Q: The target is a bacterial SCP2 domain-containing protein, possibly just one domain of it, and the binder is a nanobody.

The target sequence is: MSNEIRYLSLDWINALTAEVAASEHMRDVAEHHSIGVTQIVSDGPEGDVTYHLVVGDGEAAFGAGPADPEHVKMEQSWKTAVDVATGELNAQEAFINGHIRLFGDQQKLLDSQPVFGALDAVFASVRDRTVYE

The starting nanobody is: EVQLVESGGGLVKPGGSLRLSCAASGFTFSDYNMAWFRQAPGKEREFVSAITRDGNTKYADSVKGRFTISRDNAKNSLYLQMNSLRAEDTAVYYCAAGPASSRVLRFDYWGQGTLVTVSS

The two are predicted to dock like this:
């Protein structure tokens, strides 16, 4: 009960902030890649949520609000975000079916694919205690 | 060893057609979503079209209605039928594959590309 956190709440963002800061893998990819990604999730129980990942120069930072610098922005609904987070929908399928909208520097996104592999592992570290209400 | 090998590129006049193929090996093709990207000289690589393992498709606005993506899981092959070609379609076209189980947007495998030139 006290270990559960609500998906996309401030507590969830703070948990991911701590896990990204602690991740050696995120630090390793940040030595070889530089990218700022903003995520916007709309129509959730607490309204719209914006959060970011910024990596570069051996540092990785996760937090609330837009990325600075912002190279890529992804927009999706709460339903889509939950379906992807729970495994009901693959992120690529969500993009292909128009449920995730992608804006910005596509080349930088493509060049930074290892960053997203590292991030997936960080999301996994909080997944078991996350509730989707 | 994973390989994606594109073929079918060439020189074509405006209004013409080409069919690109991508032959895949070294992974379980039916577990992957497939996509075409392109890169024109001096420009960034951009999304063209994608198809899920279940056959759902997406197209960039610039090619919608002119290009058709398809896949044949029995032949481990991805196709792009390109009709009504325009000069701005000139680019190197890349085949890409991403695992259908991913919770993040990524493409693990890429081909070397095939050149399409649309010129009078």
């Amino acid at each position: 009960m006290s270990n559960e956190i609500r998906y996309l709440s401030l507590d969830w963002i703070n948990a991911l902030t701590a896990e990204v800061a602690a991740s050696e893998h995120m630090r390793d990819v940040a030595e070889h890649h530089s990218i700022g990604v903003t995520q916007i999730v709309s129509d959730g129980p607490e309204g719209d949520v914006t959060y970011h990942l910024v990596v570069g120069d051996g540092e990785a930072a996760f937090g609330a609000g837009p990325a600075d610098p912002e190279h890529v922005k992804m927009e999706q609904s709460w339903k889509t975000a939950v379906d992807v987070a729970t495994g009901e929908l693959n992120a690529q399928e969500a993009f292909i079916n128009g449920h995730i909208r992608l804006f910005g520097d596509q080349q930088k996104l493509l060049d930074s694919q290892p960053v997203f592999g590292a991030l997936d592992a960080v999301f996994a570290s909080v997944r078991d205690r996350t509730v989707y209400e | 060893e994973v390989q994606l090998v594109e073929s079918g590129g060439g020189l074509v006049k405006p209004g013409g057609s080409l069919r690109l193929s991508c032959a895949a090996s070294g992974f379980t093709f039916s577990d992957y979503n497939m996509a075409w990207f392109r890169q024109a000289p001096g420009k960034e690589r951009e999304f063209v079209s994608a198809i899920t393992r279940d056959g759902n498709t997406k197209y960039a606005d610039s090619v919608k209605g002119r290009f058709t993506i398809s896949r044949d899981n029995a032949k481990n092959s991805l196709y792009l039928q390109m009709n009504s070609l325009r000069a701005e379609d000139t680019a190197v076209y890349y085949c890409a594959a991403g695992p259908a189980s991913s919770r993040v947007l990524r493409f693990d495998y890429w081909g070397q590309g095939t050149l399409v030139t649309v010129s009078s």

What is the site like?

A: It is mostly helical, taking in target residues such as Gln92, Phe95, Ile96, Leu109, Gln113 and Asp120, with Met74 and Leu102 on strands and Ile100 in a loop. Numbering runs sequentially along each chain, with no antibody scheme. Every structure and binding outcome here is computed rather than measured.

Q: With the starting nanobody as the baseline, do Ala50Leu in CDR2 and Ser102Leu in CDR3 together favour or disfavour binding?

A: They are predicted to disfavour it. Both mutations add hydrophobic bulk, but neither the baseline nor this candidate can be placed reliably on the target, so no contact explains the loss.

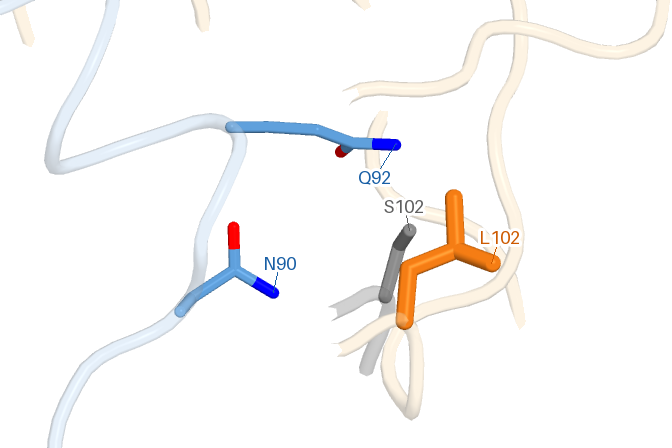
Binder Ser102Leu is shown near target Asn90 and Gln92, with the old side chain gray, the new one orange and target residues blue. Here and below, any dashes link polar atoms that lie close in one sampled model; the text goes by what most predictions agree on, which may be fewer bonds.

Q: Does a candidate with Asn33Ser in CDR1 and Gly98Ile in CDR3 still hold onto the target as well?

A: Yes, about as well in the prediction, so the baseline stays. One mutation shortens a polar side chain and the other puts a branched one in place of flexible glycine, but the pose remains uncertain.

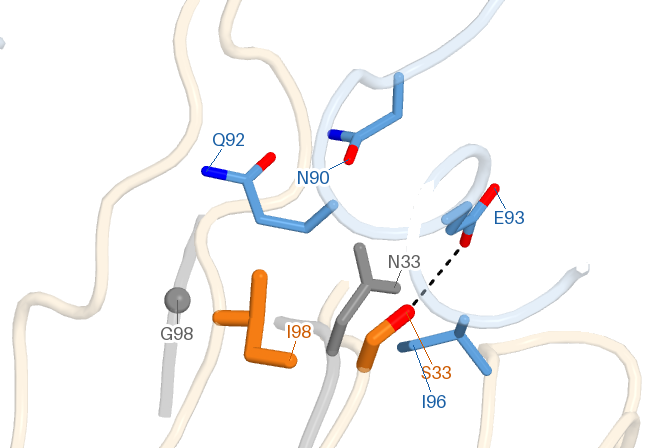
Binder Asn33Ser and Gly98Ile are shown with target Asn90, Gln92, Glu93 and Ile96.

Q: Say we put Thr52Ser into CDR2 and Leu105Glu into CDR3. Gain, loss or no real change?

A: A predicted loss. Trading a hydrophobic leucine for a charge could be costly, but there is no dependable pose, and that effect cannot be separated from losing threonine's methyl group.

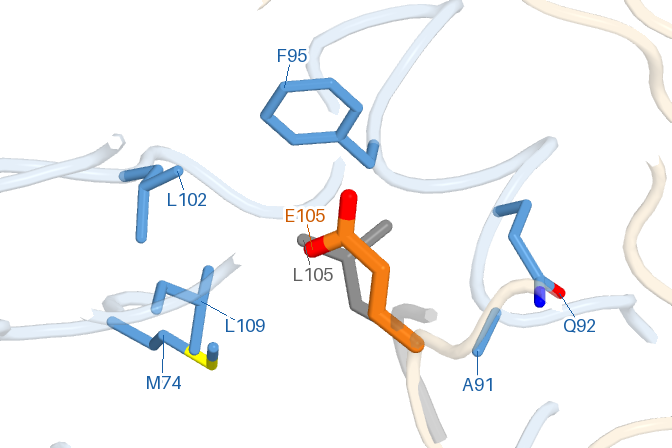
Binder Leu105Glu is shown with target Met74, Ala91, Gln92, Phe95, Leu102 and Leu109.

Q: Were the binder to carry Arg53Ala in CDR2, how would it fare?

A: Likely on par with the baseline, which is kept. The long, positive side chain seems dispensable at this stage, though its placement is unresolved.

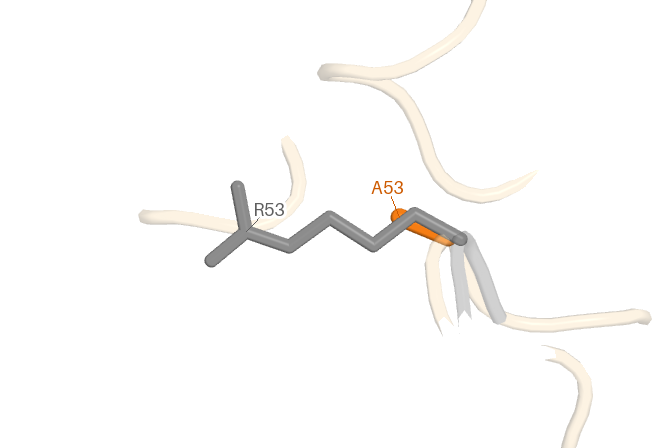
Binder Arg53Ala is shown with the old binder laid onto the new pose and no target residue close enough to draw.

Q: Does Thr52Arg in CDR2 with Val104Arg in CDR3 help or hurt?

A: It is predicted to hurt. Compact, branched residues both become long and positively charged, and without a trustworthy pose neither can be singled out.

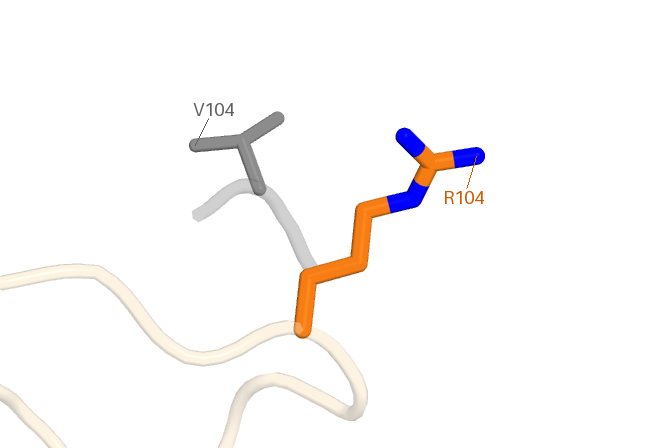
Binder Val104Arg is shown with the old binder overlaid on the new pose and no target residue within drawing range.

Q: Does Arg53Tyr favour or disfavour binding?

A: It does neither in the prediction and is not kept. Arginine, alanine and an aromatic ring all fare similarly here, and none yields a clear binding mode.

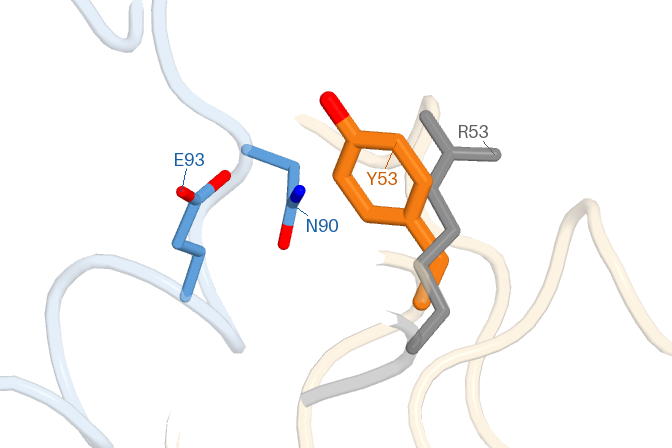
Binder Arg53Tyr is shown with target Asn90 and Glu93.

Q: Does the Asn33Lys candidate hold on as well as the baseline?

A: No, it is expected to hold on less well. Lysine's length or charge may be unwelcome in this part of CDR1, but the geometry is too uncertain to say why.

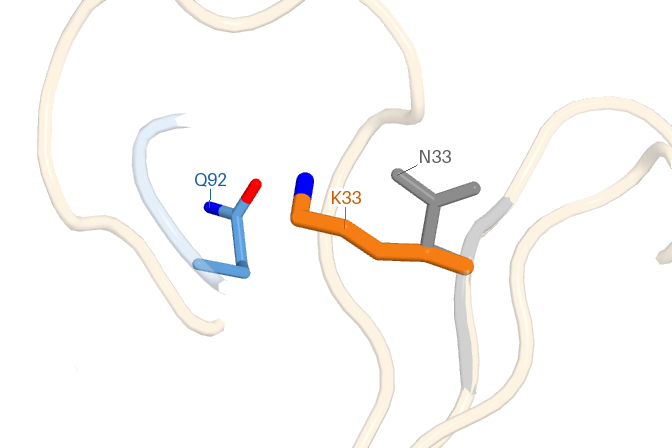
Binder Asn33Lys is shown near target Gln92, with the old binder laid onto the new pose.

Q: Suppose we introduce Asn56Glu in CDR2. Gain, loss or no real change?

A: No real change is predicted. A longer, negative side chain replaces a neutral amide without settling the pose, and Asn56 stays.

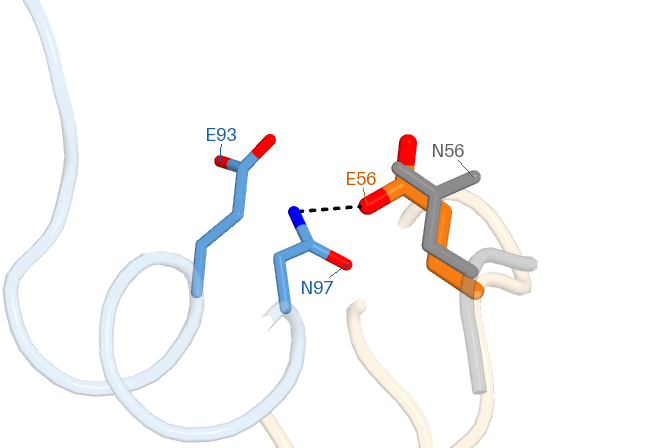
Binder Asn56Glu is shown with target Glu93 and Asn97.

Q: How would the binder fare with Thr52Lys and Val104Arg?

A: Likely worse than the baseline, again with no reliable contacts to consult. This echoes the double arginine candidate, but both add a positive charge at each position, so the cause remains ambiguous.

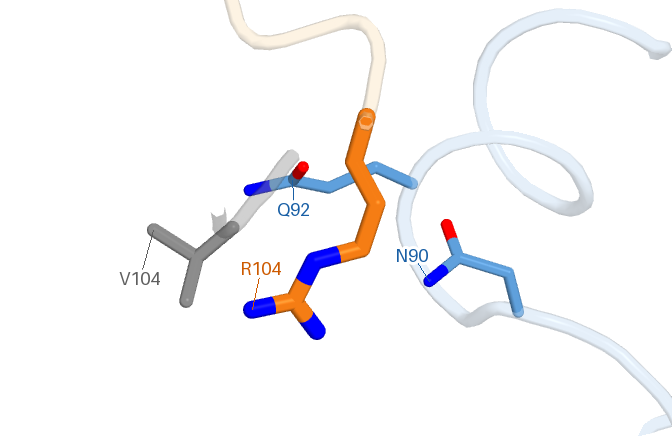
Binder Val104Arg is shown near target Asn90 and Gln92, with the old binder overlaid on the new pose.

Q: Do Asn33Arg and Val104Ala help or hurt?

A: They hurt predicted binding, and the pose is still unresolved. The result fits the idea, raised by Asn33Lys, that binder position 33 dislikes long positive residues, although trimming Val104 may also matter.

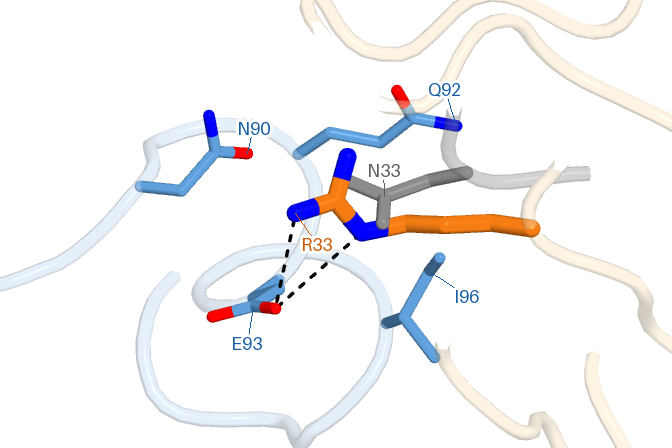
Binder Asn33Arg is shown with target Asn90, Gln92, Glu93 and Ile96.

Q: Do Ala50Trp and Lys58Trp, both in CDR2, favour or disfavour binding?

A: Neither, as modelled. This candidate does have a defined pose, with binder Trp50 against target Phe95 and Ile96, and binder Trp58 also on Ile96. Large rings suit such a hydrophobic patch, yet plausible contacts need not add up to an advantage. The starting nanobody remains the baseline.

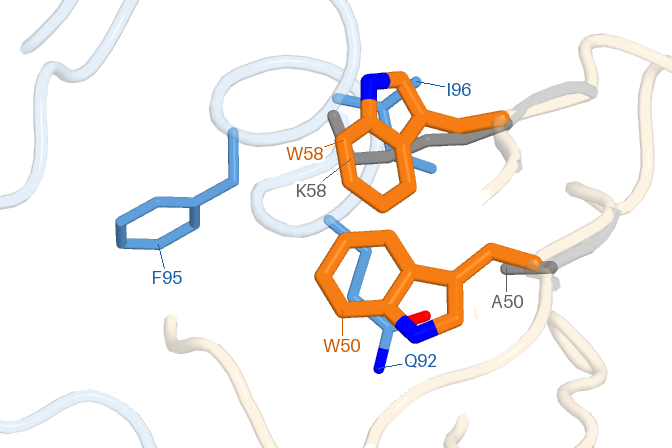
Binder Ala50Trp and Lys58Trp are shown with target Gln92, Phe95 and Ile96, with the old binder laid onto the new pose.

Q: With Lys58Val in CDR2 and Leu105Phe in CDR3, does the binder hold on as well as before?

A: Yes, and it is predicted to do better, making this the new baseline. Where the start had no settled placement, binder Val58 now rests on target Ile96, and binder Phe105 nestles among target Gln92, Phe95, Leu109 and Gln113. A broad aromatic ring plausibly suits that partly hydrophobic helical surface, though this pair alone cannot show which mutation is responsible.

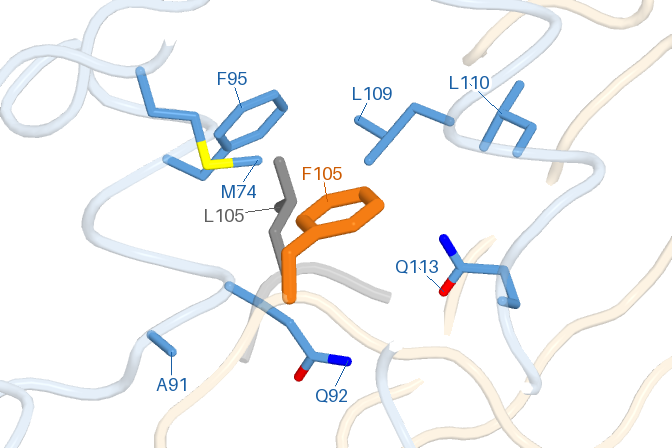
Binder Leu105Phe is shown with target residues including Gln92, Phe95, Leu109 and Gln113.

Q: Say we add Asn33His in CDR1 and Arg106Leu in CDR3. Gain, loss or no real change?

A: A predicted loss, so neither is kept. In the baseline, binder Asn33 hydrogen-bonds to target Asn90 and Gln92. Binder Arg106 forms a salt bridge with target Asp120, lies against Gly117 and has a backbone hydrogen bond with Gln92. Leucine cannot make the salt bridge, and histidine may fit poorly where the small amide sat. Either could explain why the candidate no longer docks convincingly.

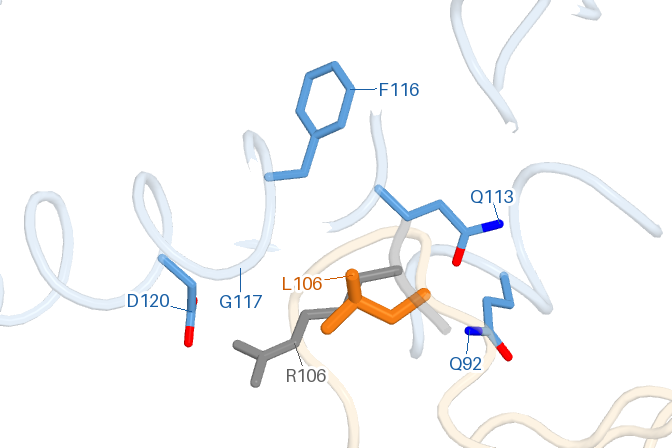
Binder Arg106Leu is shown with target Gln92, Gln113, Phe116, Gly117 and Asp120.

Q: Were CDR3 to carry Ser102Asn and Val104Pro, how would the binder fare?

A: Far better, by prediction, and this becomes the baseline. Binder Asn102 keeps the hydrogen bond that serine made to target Asp120, but the pose shifts. Binder Val104 lay against target Phe116, Asp120 and Phe123, whereas Pro104 sits among target Met74, Ala91, Ile100 and Leu102. Proline's compact ring suits that nonpolar cluster and may also stiffen the loop, though neither mutation is tested alone.

Elsewhere, binder Asn33 gains packing against target Gln92, Glu93 and Ile96. Binder Arg103 moves away from target Arg127, perhaps easing repulsion between like charges. It also loses contact with target Ala85, as binder Arg106 does with target Gly117.

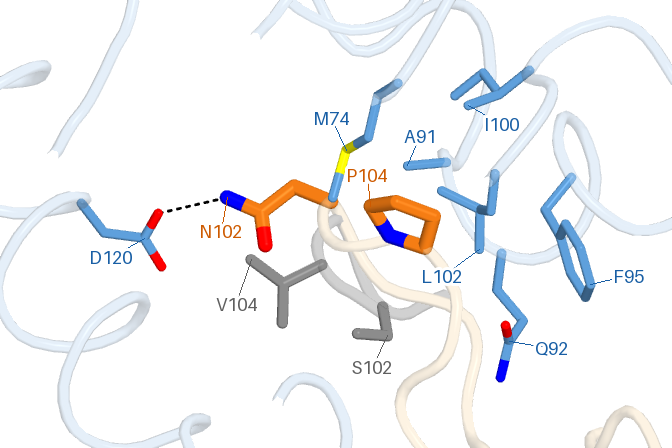
Binder Ser102Asn and Val104Pro are shown with target residues including Met74, Ala91, Ile100, Leu102 and Asp120, with the old binder laid onto the new pose.

Q: Does Val58Lys, restoring the original CDR2 residue, help or hurt?

A: It helps in the prediction and joins the baseline. Valine touched only target Ile96, while lysine reaches both Phe95 and Ile96, probably using the long hydrocarbon stretch below its charged tip. Binder Pro104 also gains contact with target Phe95, although a backbone hydrogen bond between binder Ser101 and target Gln92 disappears. This suggests that Leu105Phe drove the earlier paired gain, but the pose has changed since then, so that remains an inference.

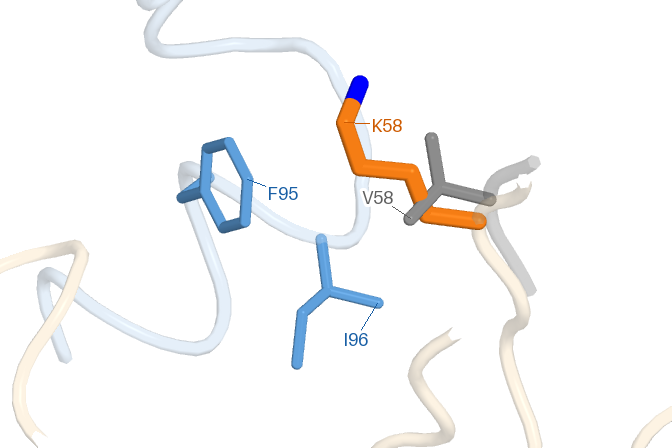
Binder Val58Lys is shown with target Phe95 and Ile96.

Q: Do Arg103Phe and Pro104Glu in CDR3 favour or disfavour binding?

A: They are predicted to disfavour it strongly, and the baseline stands. Binder Arg103 makes a salt bridge with target Asp120, hydrogen-bonds to Gln113 and leans on Phe116. Phenylalanine touches target Leu109, Gln113 and Phe116 but supplies neither polar interaction, and binder Asn102 loses its hydrogen bond to target Asp120 too. Binder Glu104 keeps proline's target neighbours, Met74, Ala91, Phe95 and Ile100, which puts a charge in nonpolar surroundings. Both changes look costly, and their shares cannot be separated.

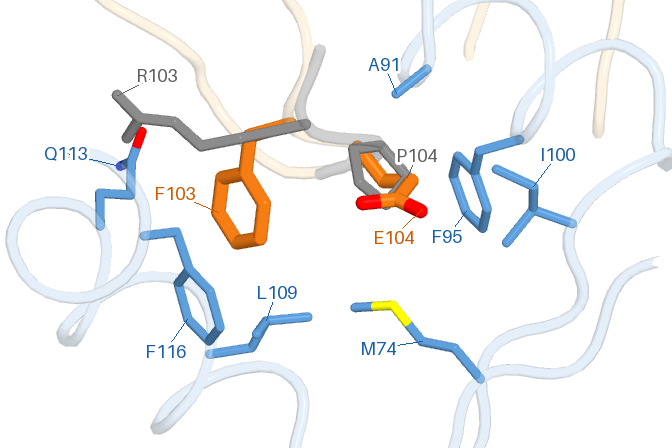
Binder Arg103Phe and Pro104Glu are shown with target Met74, Ala91, Phe95, Ile100, Leu109, Gln113 and Phe116.

Q: Which design comes out best overall?

A: The one carrying Ser102Asn, Val104Pro and Leu105Phe, with Lys58 restored. It is predicted to bind far better than the start, with a confidently modelled interface.

Its sequence is: EVQLVESGGGLVKPGGSLRLSCAASGFTFSDYNMAWFRQAPGKEREFVSAITRDGNTKYADSVKGRFTISRDNAKNSLYLQMNSLRAEDTAVYYCAAGPASNRPFRFDYWGQGTLVTVSS

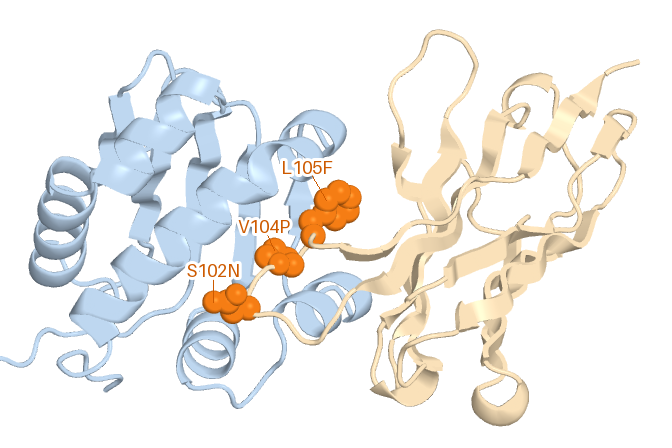
The whole final complex is shown with the target pale blue, the binder pale orange and the side chains that differ from the start as orange spheres.

Q: What does this target want from a binder?

A: The predictions favour a CDR3 that combines hydrophobic packing with polar anchors. That means a compact nonpolar residue, here proline, at binder position 104 against target Met74, Ala91, Phe95 and Ile100, and an aromatic ring at 105 against target Phe95, Leu102, Leu109 and Leu110. Beside them, a hydrogen-bonding side chain at binder position 102 and arginine at 103 engage target Asp120, while binder Arg106 meets target Gln92 and Gln113.

Outside CDR3, they favour a small polar residue at binder position 33 beside target Gln92, and lysine over valine at 58, reaching target Phe95 and Ile96. The final model also pairs binder Arg53 with target Glu93 and binder Asn56 with target Asn97, and sets framework Phe37, Phe47 and Trp110 against the target's helices, though the value of these contacts is untested in that pose.

The predictions argue against long positive residues at binder position 33. Less certainly, because those mutations come in pairs, they also discourage charges at 52, 104 or 105, and hydrophobic replacements for Arg103 or Arg106.